# Side-chain swaps in a minibinder against a bacterial methyltransferase

The target is a bacterial methyltransferase of the TIGR04290 family, or possibly one domain of it.

Target sequence: MSTLRTLQSTGNPAGPLTQHIRALGPWFHNVRLPDGSQTAPDHPLGDFPACKWNALAPLLPQDMNGMEVLDIGCNAGFYSIELARRGARVMAVDHDPHYLAQAEWLVRQFGLSRRIALERADVYDLAGMRRQFDVVLFLGVMYHLRHPLLGLELAASVCRDTLVVQSLCMPGPAPGTPLPDPGYQGLPQLTGEGWPRMAFVEGELAGDPSNWWVPNPAALDAMIRSTGFAIAGCPETDSRVCKRTAEADAATSRLHKMLAALRSRPAQGHGIQSTVQ

Starting minibinder: MSRRERRLRRLRRLLRRLRAESTRDGAVVEDVIEDDDGRAVRVAAFRSSGSIYVGVSINGHIYIFPASRY

Computed backbone of the complex, before any changes:
């Protein structure tokens, strides 16, 4: 019989913060507060996302003083809090005001208001971002996007050093190296198991209509490499720790050229301006 | 029995069903469990590329884990 070890004991049902935790519910991130209470002690994924953080944590610097972090799709702020506790200054963004209210409250409970700034934004609002970050977290966002490669390119374009990517991904091993470029006779290779592929979900996936694209492992890796980042670690099958290479400059230039074309003013109209949050 | 213990029991039963019903890649068995807010949590056990996985969907957030986690 398999042993199931990822589910955690329930938290403190009567702690002094429990009523406030309930008032801010429902919770997707389980966060352990200083008084021992937990925001989602019966989370169906166990102690989530701590279970995923435990695999990621050794691959990031233990001392992040002087480093800047962008946490894209921060939810209630679990990862932002963990990195701020290592000394980072964090900009945490999410489009959902419910999650941001949770994150704001948690940041105050940990005394991290001077290290974590919260902003309401979509991933595409990064198109107007003029800041750069040492570490960019892009966790659990990509498969919810109609334009997942654009989202990834935007995340990469604001990253000075380390990009961390996690997405729903078809199960299976990560490929080692890119397959050779196909010639005319190579079109059948595009259907091979190891070739980078993305499944488009026309309707619902697991009962939810907001899940658009699912990469296989080859596609996740290939898309990351196309932004000029090299895969430096694979903490779990759905996650990559990636390091910027010199090729990222060319990839960012291609992105900016495309964005400039999208913003072109009509000949008769006043310009359409992007506002960046 | 706690809610966590009930969920673990149902996940173990799901894995036993899959192992009993098929060894073929693509085989899947599914169940629905309820969270504390009365929301449906969809779970599946399935075979892919010679391995067994558990998929969990909560409010559109989907995660896949190796069966050894459970």
């Amino acid at each position: 019989m398999s042993t199931l070890r990822t589910l955690q004991s329930t938290g403190n049902p009567a702690g002094p913060l429990t009523q406030h935790i309930r008032a801010l519910g429902p919770w997707f991130h389980n966060v352990r507060l200083p008084d021992g209470s937990q925001t989602a002690p019966d989370h169906p994924l166990g102690d989530f996302p701590a279970c995923k953080w435990n695999a990621l944590a050794p691959l990031l610097p233990q001392d992040m003083n002087g480093m800047e972090v962008l946490d894209i799709g921060c939810n209630a702020g679990f990862y932002s809090i963990e990195l701020a506790r290592r000394g980072a200054r964090v900009m945490a963004v999410d489009h959902d005001p419910h999650y941001l209210a949770q994150a704001e409250w948690l940041v105050r409970q940990f005394g991290l208001s001077r290290r974590i700034a919260l902003e309401r934004a979509d991933v595409y609002d990064l198109a107007g971002m003029r800041r750069q970050f040492d570490v960019v977290l892009f966790l659990g966002v990509m498969y919810h996007l109609r334009h997942p490669l654009l989202g990834l390119e935007l995340a990469a374009s604001v990253c000075r050093d380390t990009l961390v990517v996690q997405s729903l991904c078809m199960p299976g091993p990560a490929p080692g190296t890119p397959l050779p470029d196909p010639g005319y006779q190579g079109l059948p290779q595009l259907t091979g198991e190891g070739w980078p592929r993305m499944a488009f979900v026309e309707g619902e996936l697991a009962g939810d209509p907001s899940n658009w694209w699912v990469p296989n492992p080859a596609a996740l890796d290939a898309m990351i490499r196309s932004t000029g980042f090299a895969i430096a670690g694979c903490p779990e099958t759905d996650s990559r720790v990636c390091k910027r290479t010199a090729e990222a400059d060319a990839a960012t230039s291609r992105l900016h050229k495309m964005l400039a074309a999208l913003r072109s003013r009509p000949a008769q109209g006043h310009g359409i301006q992007s506002t960046v949050q | 029995m706690s809610r966590r213990e009930r969920r673990l029991r149902r996940l173990r039963r799901l894995l036993r069903r899959l192992r009993a019903e098929s060894t073929r890649d693509g085989a899947v068995v599914e169940d629905v469990i309820e969270d504390d807010d009365g929301r449906a949590v969809r779970v599946a056990a399935f075979r892919s590329s010679g391995s067994i996985y558990v998929g969990v969907s909560i409010n559109g957030h989907i995660y896949i884990f190796p069966a050894s986690r459970y």

All structures and binding effects here are computed by a model, not measured.

1. The first variant changes the binder's arginine 3 to leucine, and the swap is predicted to be harmless. In the binder's first helix, Arg3 only grazes the target's Asp42, while leucine rests against it more fully. A nonpolar side chain has little to offer an acidic one, which may be why the closer contact brings no benefit. The starting design remains the best design so far.

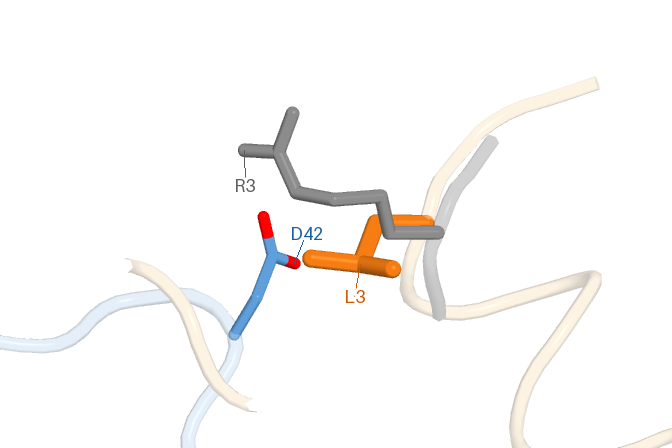
Arginine 3 to leucine beside the target's Asp42, with the old side chain in gray, the new one in orange and the target in blue. Each close-up shows one of several predicted models, with close polar atoms joined by dashes; the text follows the consensus of the predictions, so the two can differ.

2. Changing tyrosine 70 to glutamate, at the binder's very end, has a negative predicted effect. The tyrosine brushes the target's Leu4, and the variant cannot be placed reliably on the target. So faint a contact hardly explains the result, though the added negative charge may be unwelcome here.

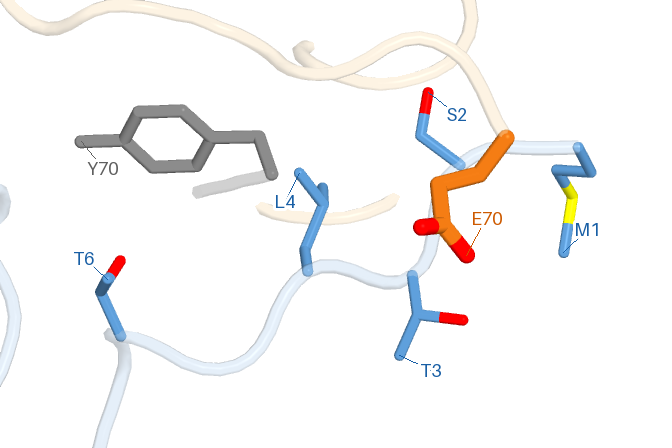
Tyrosine 70 to glutamate, laid onto the earlier design's pose, near the target's Met1 to Leu4 and Thr6.

3. This variant pairs arginine 4 to alanine with alanine 67 to tyrosine, and it ranks worse. The binder's Arg4 reaches from the helix to hydrogen-bond with the backbone of the target's Gln8, while Ala67, in the binder's tail, has no lasting partner. The model gives no dependable arrangement for the variant. Alanine's side chain cannot make that hydrogen bond, and tyrosine adds bulk to the tail, so either swap could be responsible.

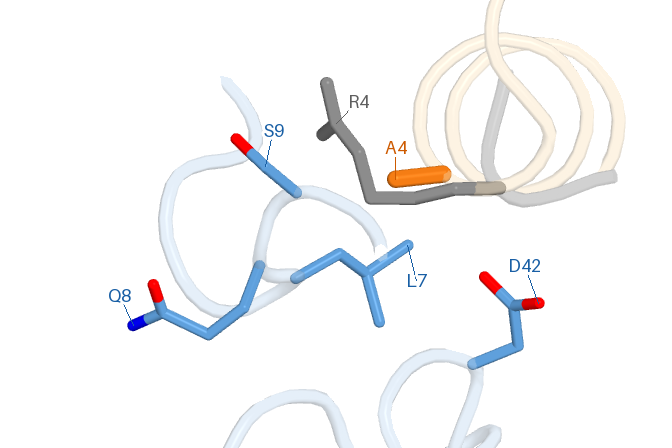
Arginine 4 to alanine, laid onto the earlier design's pose, with the target's Leu7, Gln8, Ser9 and Asp42.

4. With arginine 4 to serine and tyrosine 70 to phenylalanine, the predicted effect is neutral. The binder's Ser4 hydrogen-bonds to the target's Asp42 in place of Gln8, and its Phe70 makes no steady contact. The binder's Arg7 also comes to lie against the target's Pro44. One polar contact seems to stand in for another, and neither swap is kept.

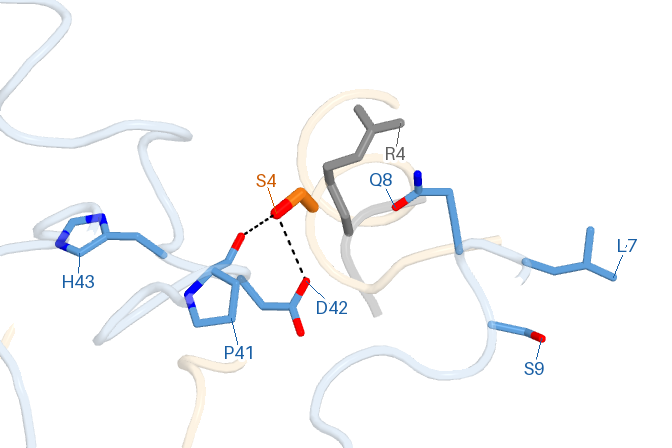
Arginine 4 to serine, with the target's Leu7 to Ser9 and Pro41 to His43.

5. Swapping tyrosine 63 to phenylalanine leaves the ranking about where it was. On the binder's fourth strand, Tyr63 lies against the target's Phe28, Leu45, Phe48 and Lys52. Phenylalanine keeps the hydrophobic partners and lets go of the lysine. Elsewhere, the binder's Arg7 and Asp35 meet the target's Pro44, and the binder's Gly60 loses a backbone hydrogen bond to the target's Asn211. The hydroxyl appears dispensable, but with nothing gained, tyrosine stays.

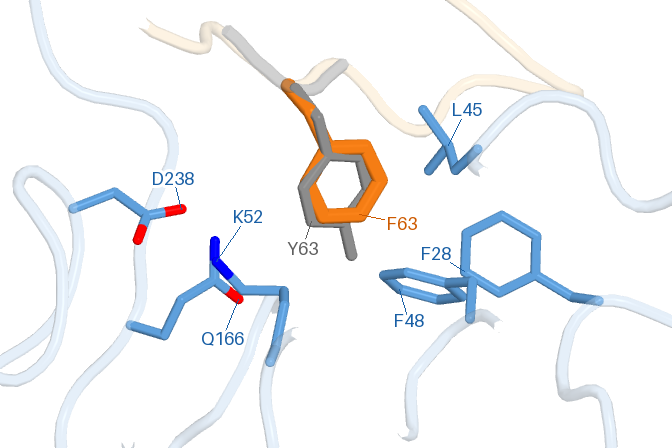
Tyrosine 63 to phenylalanine among the target's Phe28, Leu45, Phe48 and Lys52.

6. Glycine 60 to tyrosine, together with tyrosine 70 to asparagine, makes a far poorer predicted binder. Gly60 sits in a binder loop whose backbone hydrogen-bonds to the target's Asp208 and Asn211, whereas the binder's Tyr70 only skims the target. The variant finds no trustworthy position. Glycine allows tight turns and close approaches that a large ring could spoil, but the tail swap may share the blame, since glutamate there was unfavorable on its own.

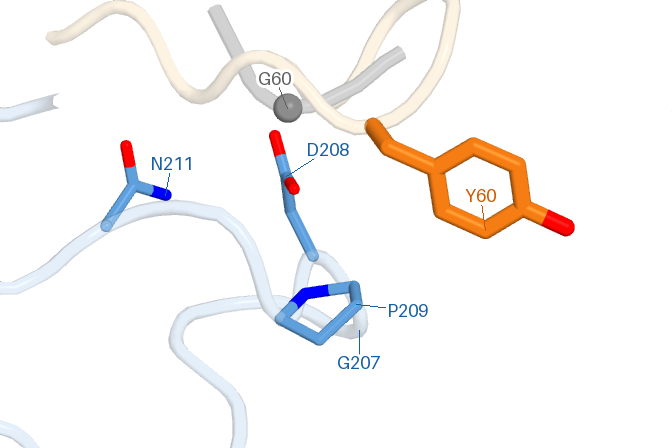
Glycine 60 to tyrosine beside the target's Gly207, Asp208, Pro209 and Asn211.

7. The combination of tyrosine 63 to glutamine and tyrosine 70 to phenylalanine is predicted to be harmful. Glutamine offers a polar amide where the binder's ring met the target's Phe28, Leu45 and Phe48, and the modelled complex becomes uncertain. Phenylalanine at binder position 70 was tolerated in variant 4, so the missing ring at 63 is the likelier cause, although that swap is not tested alone.

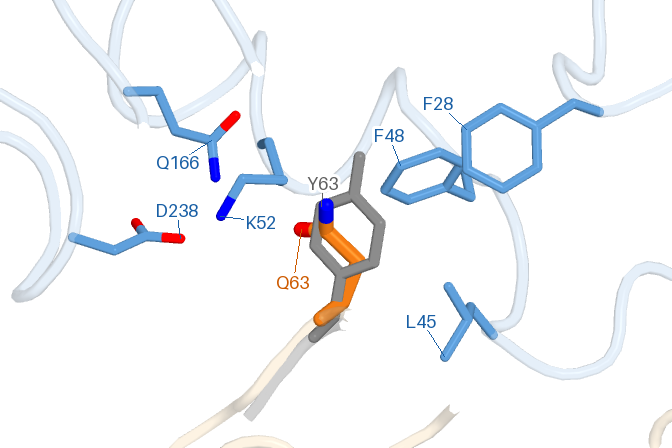
Tyrosine 63 to glutamine, with the target's Phe28, Leu45, Phe48 and Lys52.

8. Next come aspartate 37 to glutamate and tyrosine 53 to lysine, and the variant ranks worse. The binder's Asp37 touches the target's Pro26 from a loop, and the binder's Tyr53, on the third strand, leans on the target's Pro171. Aromatic rings often sit well against proline, and a flexible, charged lysine is plausibly a poor substitute. With both swaps made at once and no reliable new structure, that remains an inference.

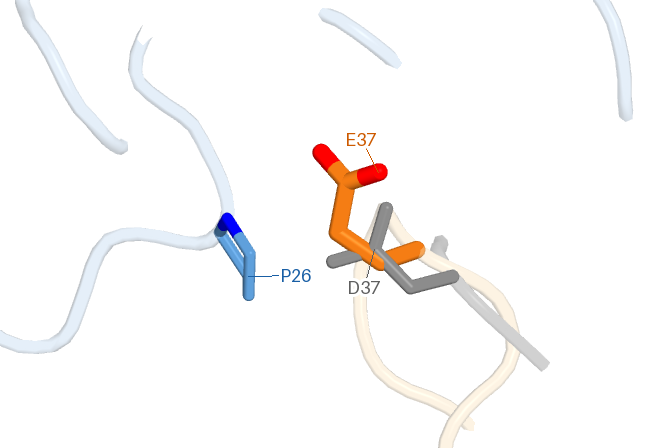
Aspartate 37 to glutamate next to the target's Pro26.

9. A single swap, isoleucine 62 to tyrosine, has a strongly negative predicted effect. From the binder's fourth strand, Ile62 nestles among the target's Leu168, Leu205 and Ala206, while its backbone hydrogen-bonds to the target's Tyr143. With tyrosine, the model no longer settles on a placement. This hydrophobic spot seems to suit a compact, branched side chain, and a long ring with a polar tip probably does not fit.

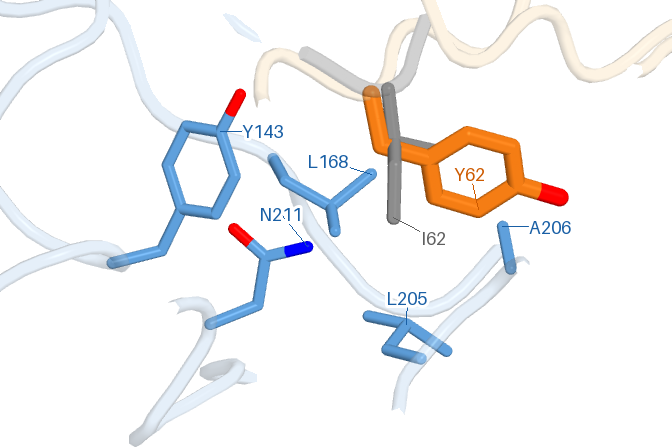
Isoleucine 62 to tyrosine among the target's Tyr143, Leu168, Leu205, Ala206 and Asn211.

10. A variant carrying leucine 8 to isoleucine and tyrosine 63 to serine ranks far worse. The binder's Leu8, in the helix, has no consistent target contact, while its Tyr63 covers the patch around the target's Phe28 and Phe48. The new arrangement is too uncertain to read. Small, polar serine would leave that patch uncovered, in keeping with the phenylalanine and glutamine variants, though isoleucine might also disturb the binder's helix.

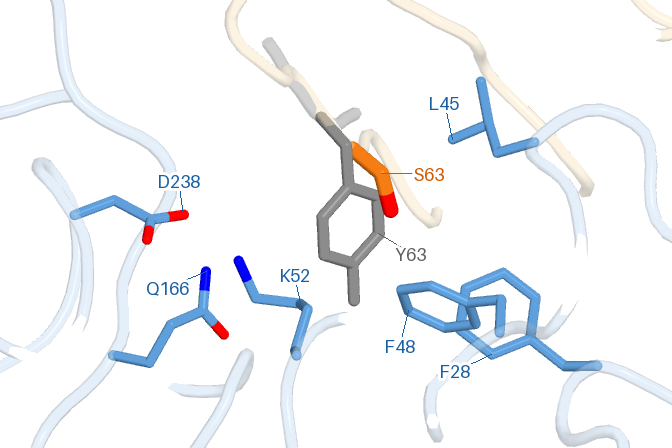
Tyrosine 63 to serine, with the target's Phe28, Leu45, Phe48 and Lys52.

11. Two swaps in the binder's helix, arginine 12 to methionine and leucine 15 to glutamine, are together predicted to be very harmful. Neither original residue holds a steady contact with the target, and the variant has no dependable placement, so contacts do not explain this. One possibility is that Leu15 helps hold the binder's own fold together, a job for which polar glutamine is less suited.

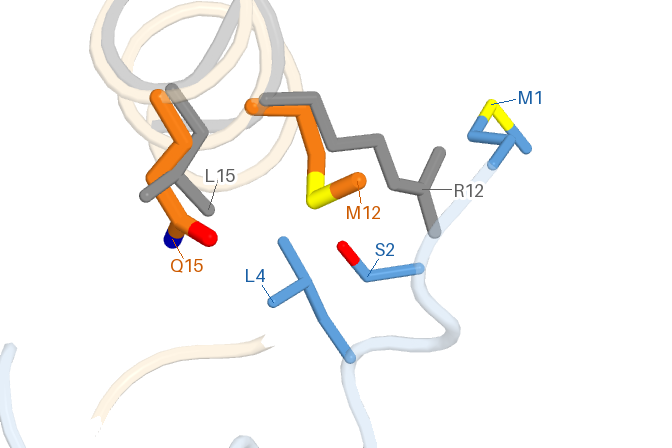
Arginine 12 to methionine and leucine 15 to glutamine, laid onto the earlier design's pose, with the target's Met1, Ser2 and Leu4.

12. Changing serine 68 to threonine makes essentially no predicted difference. Neither side chain engages the target steadily from this spot in the binder's tail, so the extra methyl group probably has little to act on. The binder's Arg7 again picks up the target's Pro44. The starting design is still the best design so far.

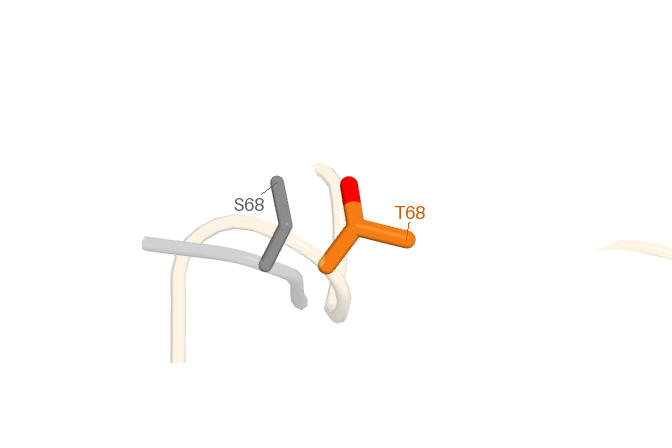
Serine 68 to threonine, with no target residue close enough to be drawn.

13. Arginine 7 to phenylalanine and isoleucine 58 to tyrosine together give a far better predicted binder. In the binder's helix, Arg7 lies against the target's Asp42 and hydrogen-bonds to its backbone, whereas Phe7 rests on the target's Pro44. On the binder's third strand, Ile58 touches the target's Phe28, Pro44 and Leu45; tyrosine keeps Phe28 and Pro44 and trades Leu45 for His43. The whole binder also shifts. Its Arg4 meets the target's Gly46, and its Arg39 and Ser57 hydrogen-bond to the backbones of the target's Trp27 and Ala206, respectively. Its Asp36 no longer sits near the target's like-charged Asp42, and its Gly60 gives up the bonds to the target's Asp208 and Asn211. Aromatic rings around a proline are a plausible source of the gain, as is the relief of charge repulsion, but neither swap can be credited separately. Both are carried forward in the new best design so far.

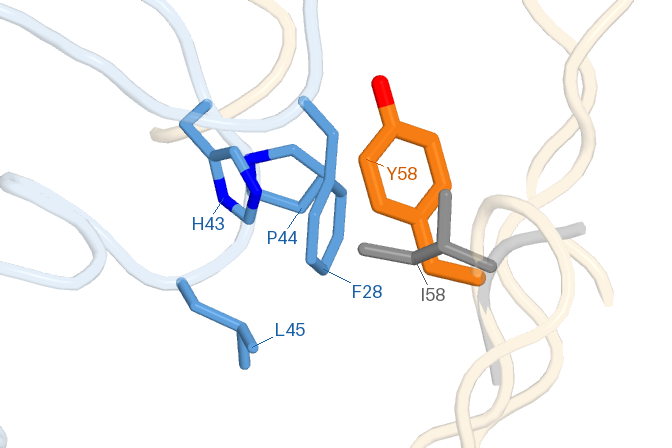
Isoleucine 58 to tyrosine beside the target's Phe28, His43, Pro44 and Leu45.

14. For valine 41 to alanine, on the binder's second strand, the predicted effect is negative. Both side chains touch the target's Pro44, but alanine offers less nonpolar surface, which probably loosens the fit. The binder's Arg39 loses its bond to the target's Trp27, and the binder's Asn59 parts from the target's Phe28 and Tyr99, although the binder's His61 takes up a hydrogen bond to that tyrosine. Valine stays.

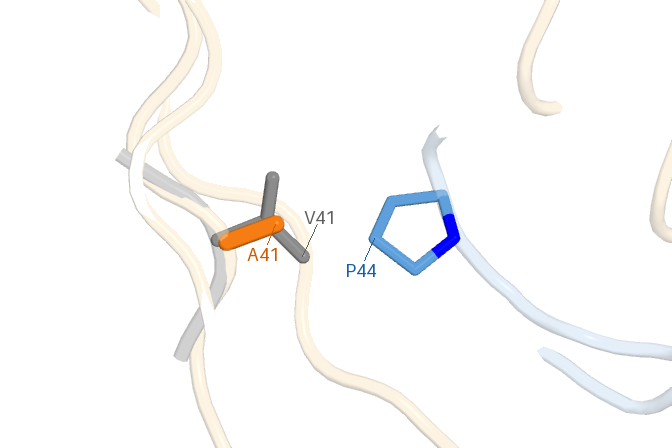
Valine 41 to alanine next to the target's Pro44.

15. Swapping asparagine 59 to leucine is predicted to be helpful. In the loop between the binder's third and fourth strands, Asn59 touches the target's Phe28 and hydrogen-bonds to the target's Tyr99. Leucine keeps Phe28 and also reaches the target's Pro26. The binder's His61 takes over the bond to Tyr99, while the binder's Arg39 loses its bond to the target's Trp27. A nonpolar side chain seems the better match for this ring-lined surface, especially when a neighbor can do the polar work. This becomes the best design so far.

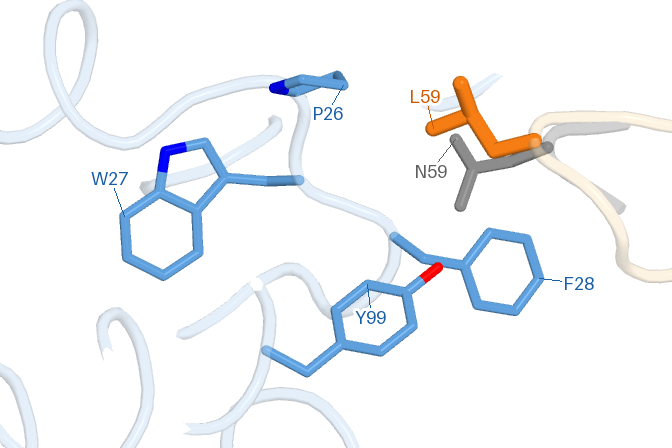
Asparagine 59 to leucine, with the target's Pro26, Trp27, Phe28 and Tyr99.

16. Arginine 3 to leucine returns on the updated design, and this time it ranks better. Here the binder's Arg3 lies against the target's Asp42, but leucine settles on the target's Pro44. The binder's Ser2 now touches Asp42, and its Arg4 gains a backbone-to-backbone hydrogen bond with that aspartate and a bond to the proline's backbone. The binder's Asp36, which had drifted back toward Asp42 in the previous variant, is clear of it again. In exchange, the binder's Tyr58 and Tyr63 lose touch with the target's His43 and Leu45, respectively. In variant 1 this leucine met an aspartate, and now it meets a nonpolar proline, which probably explains the different outcome. The swap joins the best design so far.

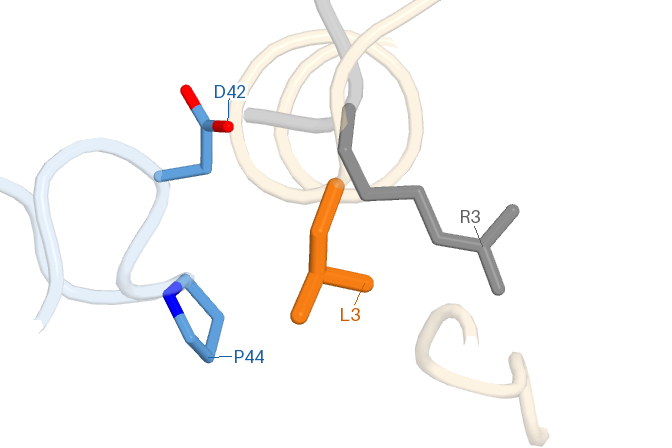
Arginine 3 to leucine, with the target's Asp42 and Pro44.

17. Changing tyrosine 58 to asparagine yields a poorer predicted binder. The binder's Tyr58 spans the target's Phe28 and Pro44, while the shorter, polar asparagine reaches only the proline. A backbone hydrogen bond between the binder's Gly60 and the target's His144 also disappears. Isoleucine and tyrosine both reach Phe28, suggesting that this position needs enough nonpolar bulk to bridge the gap. Tyrosine stays.

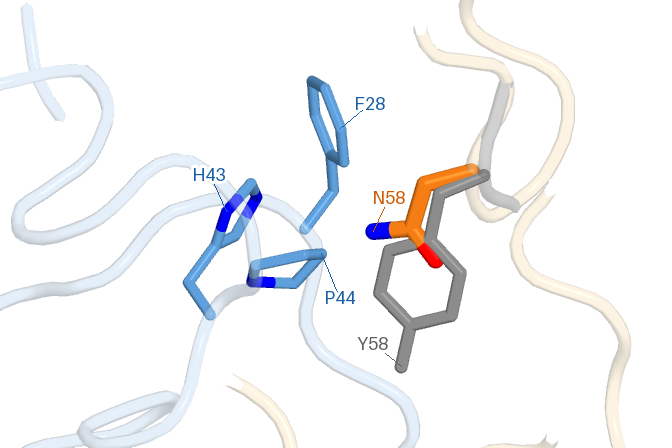
Tyrosine 58 to asparagine beside the target's Phe28, His43 and Pro44.

The best design overall is variant 16, which carries arginine 3 to leucine, arginine 7 to phenylalanine, isoleucine 58 to tyrosine and asparagine 59 to leucine. It ranks far better than the start, and its interface is modelled with confidence.

Final sequence: MSLRERFLRRLRRLLRRLRAESTRDGAVVEDVIEDDDGRAVRVAAFRSSGSIYVGVSYLGHIYIFPASRY

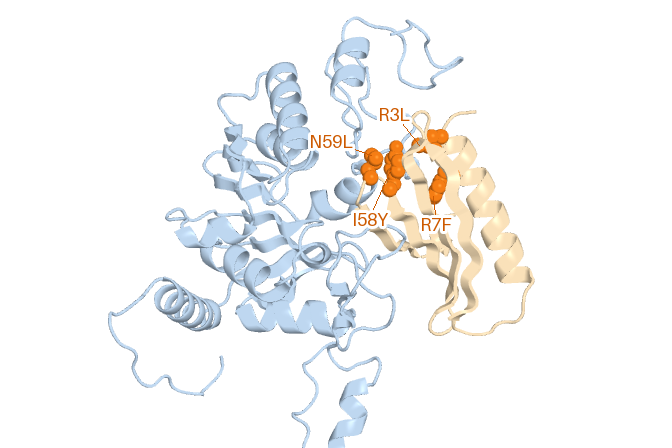
The whole final complex, with the target in pale blue, the binder in pale orange and the side chains that differ from the start as orange spheres.

Against this target, the predictions favor nonpolar cover for the loops that carry its Pro26, Phe28 and Pro44. The binder's Leu3, Phe7, Val41 and Tyr58 gather around the target's Pro44, while its Tyr58, Leu59, His61 and Tyr63 surround the target's Phe28. On the binder, position 41 prefers valine to alanine, 58 prefers tyrosine to asparagine, and 59 prefers leucine to asparagine. Position 63 accepts either tyrosine or phenylalanine. Leucine at 3 helps only in the design where it reaches the proline, a reminder that a swap's value depends on its surroundings.

Beside this patch, the binder's Ile62 fits against the target's Leu168 and Leu205, and its Tyr53 rests on the target's Pro171. Polar contacts complete the modelled interface, including hydrogen bonds from the backbones of the binder's Gly60 and Ile62 to the target's His144 and Tyr143, and an untested salt bridge from the binder's Arg69 to the target's Glu236.

The predictions argue against tyrosine at binder position 62, glutamate at 70, and small side chains at 41 or 58. With less certainty, because the swaps came in pairs, they also discourage replacing the ring at 63 or 53 with a polar side chain, adding bulk at 60, and altering helix residues that may support the binder's fold without touching the target.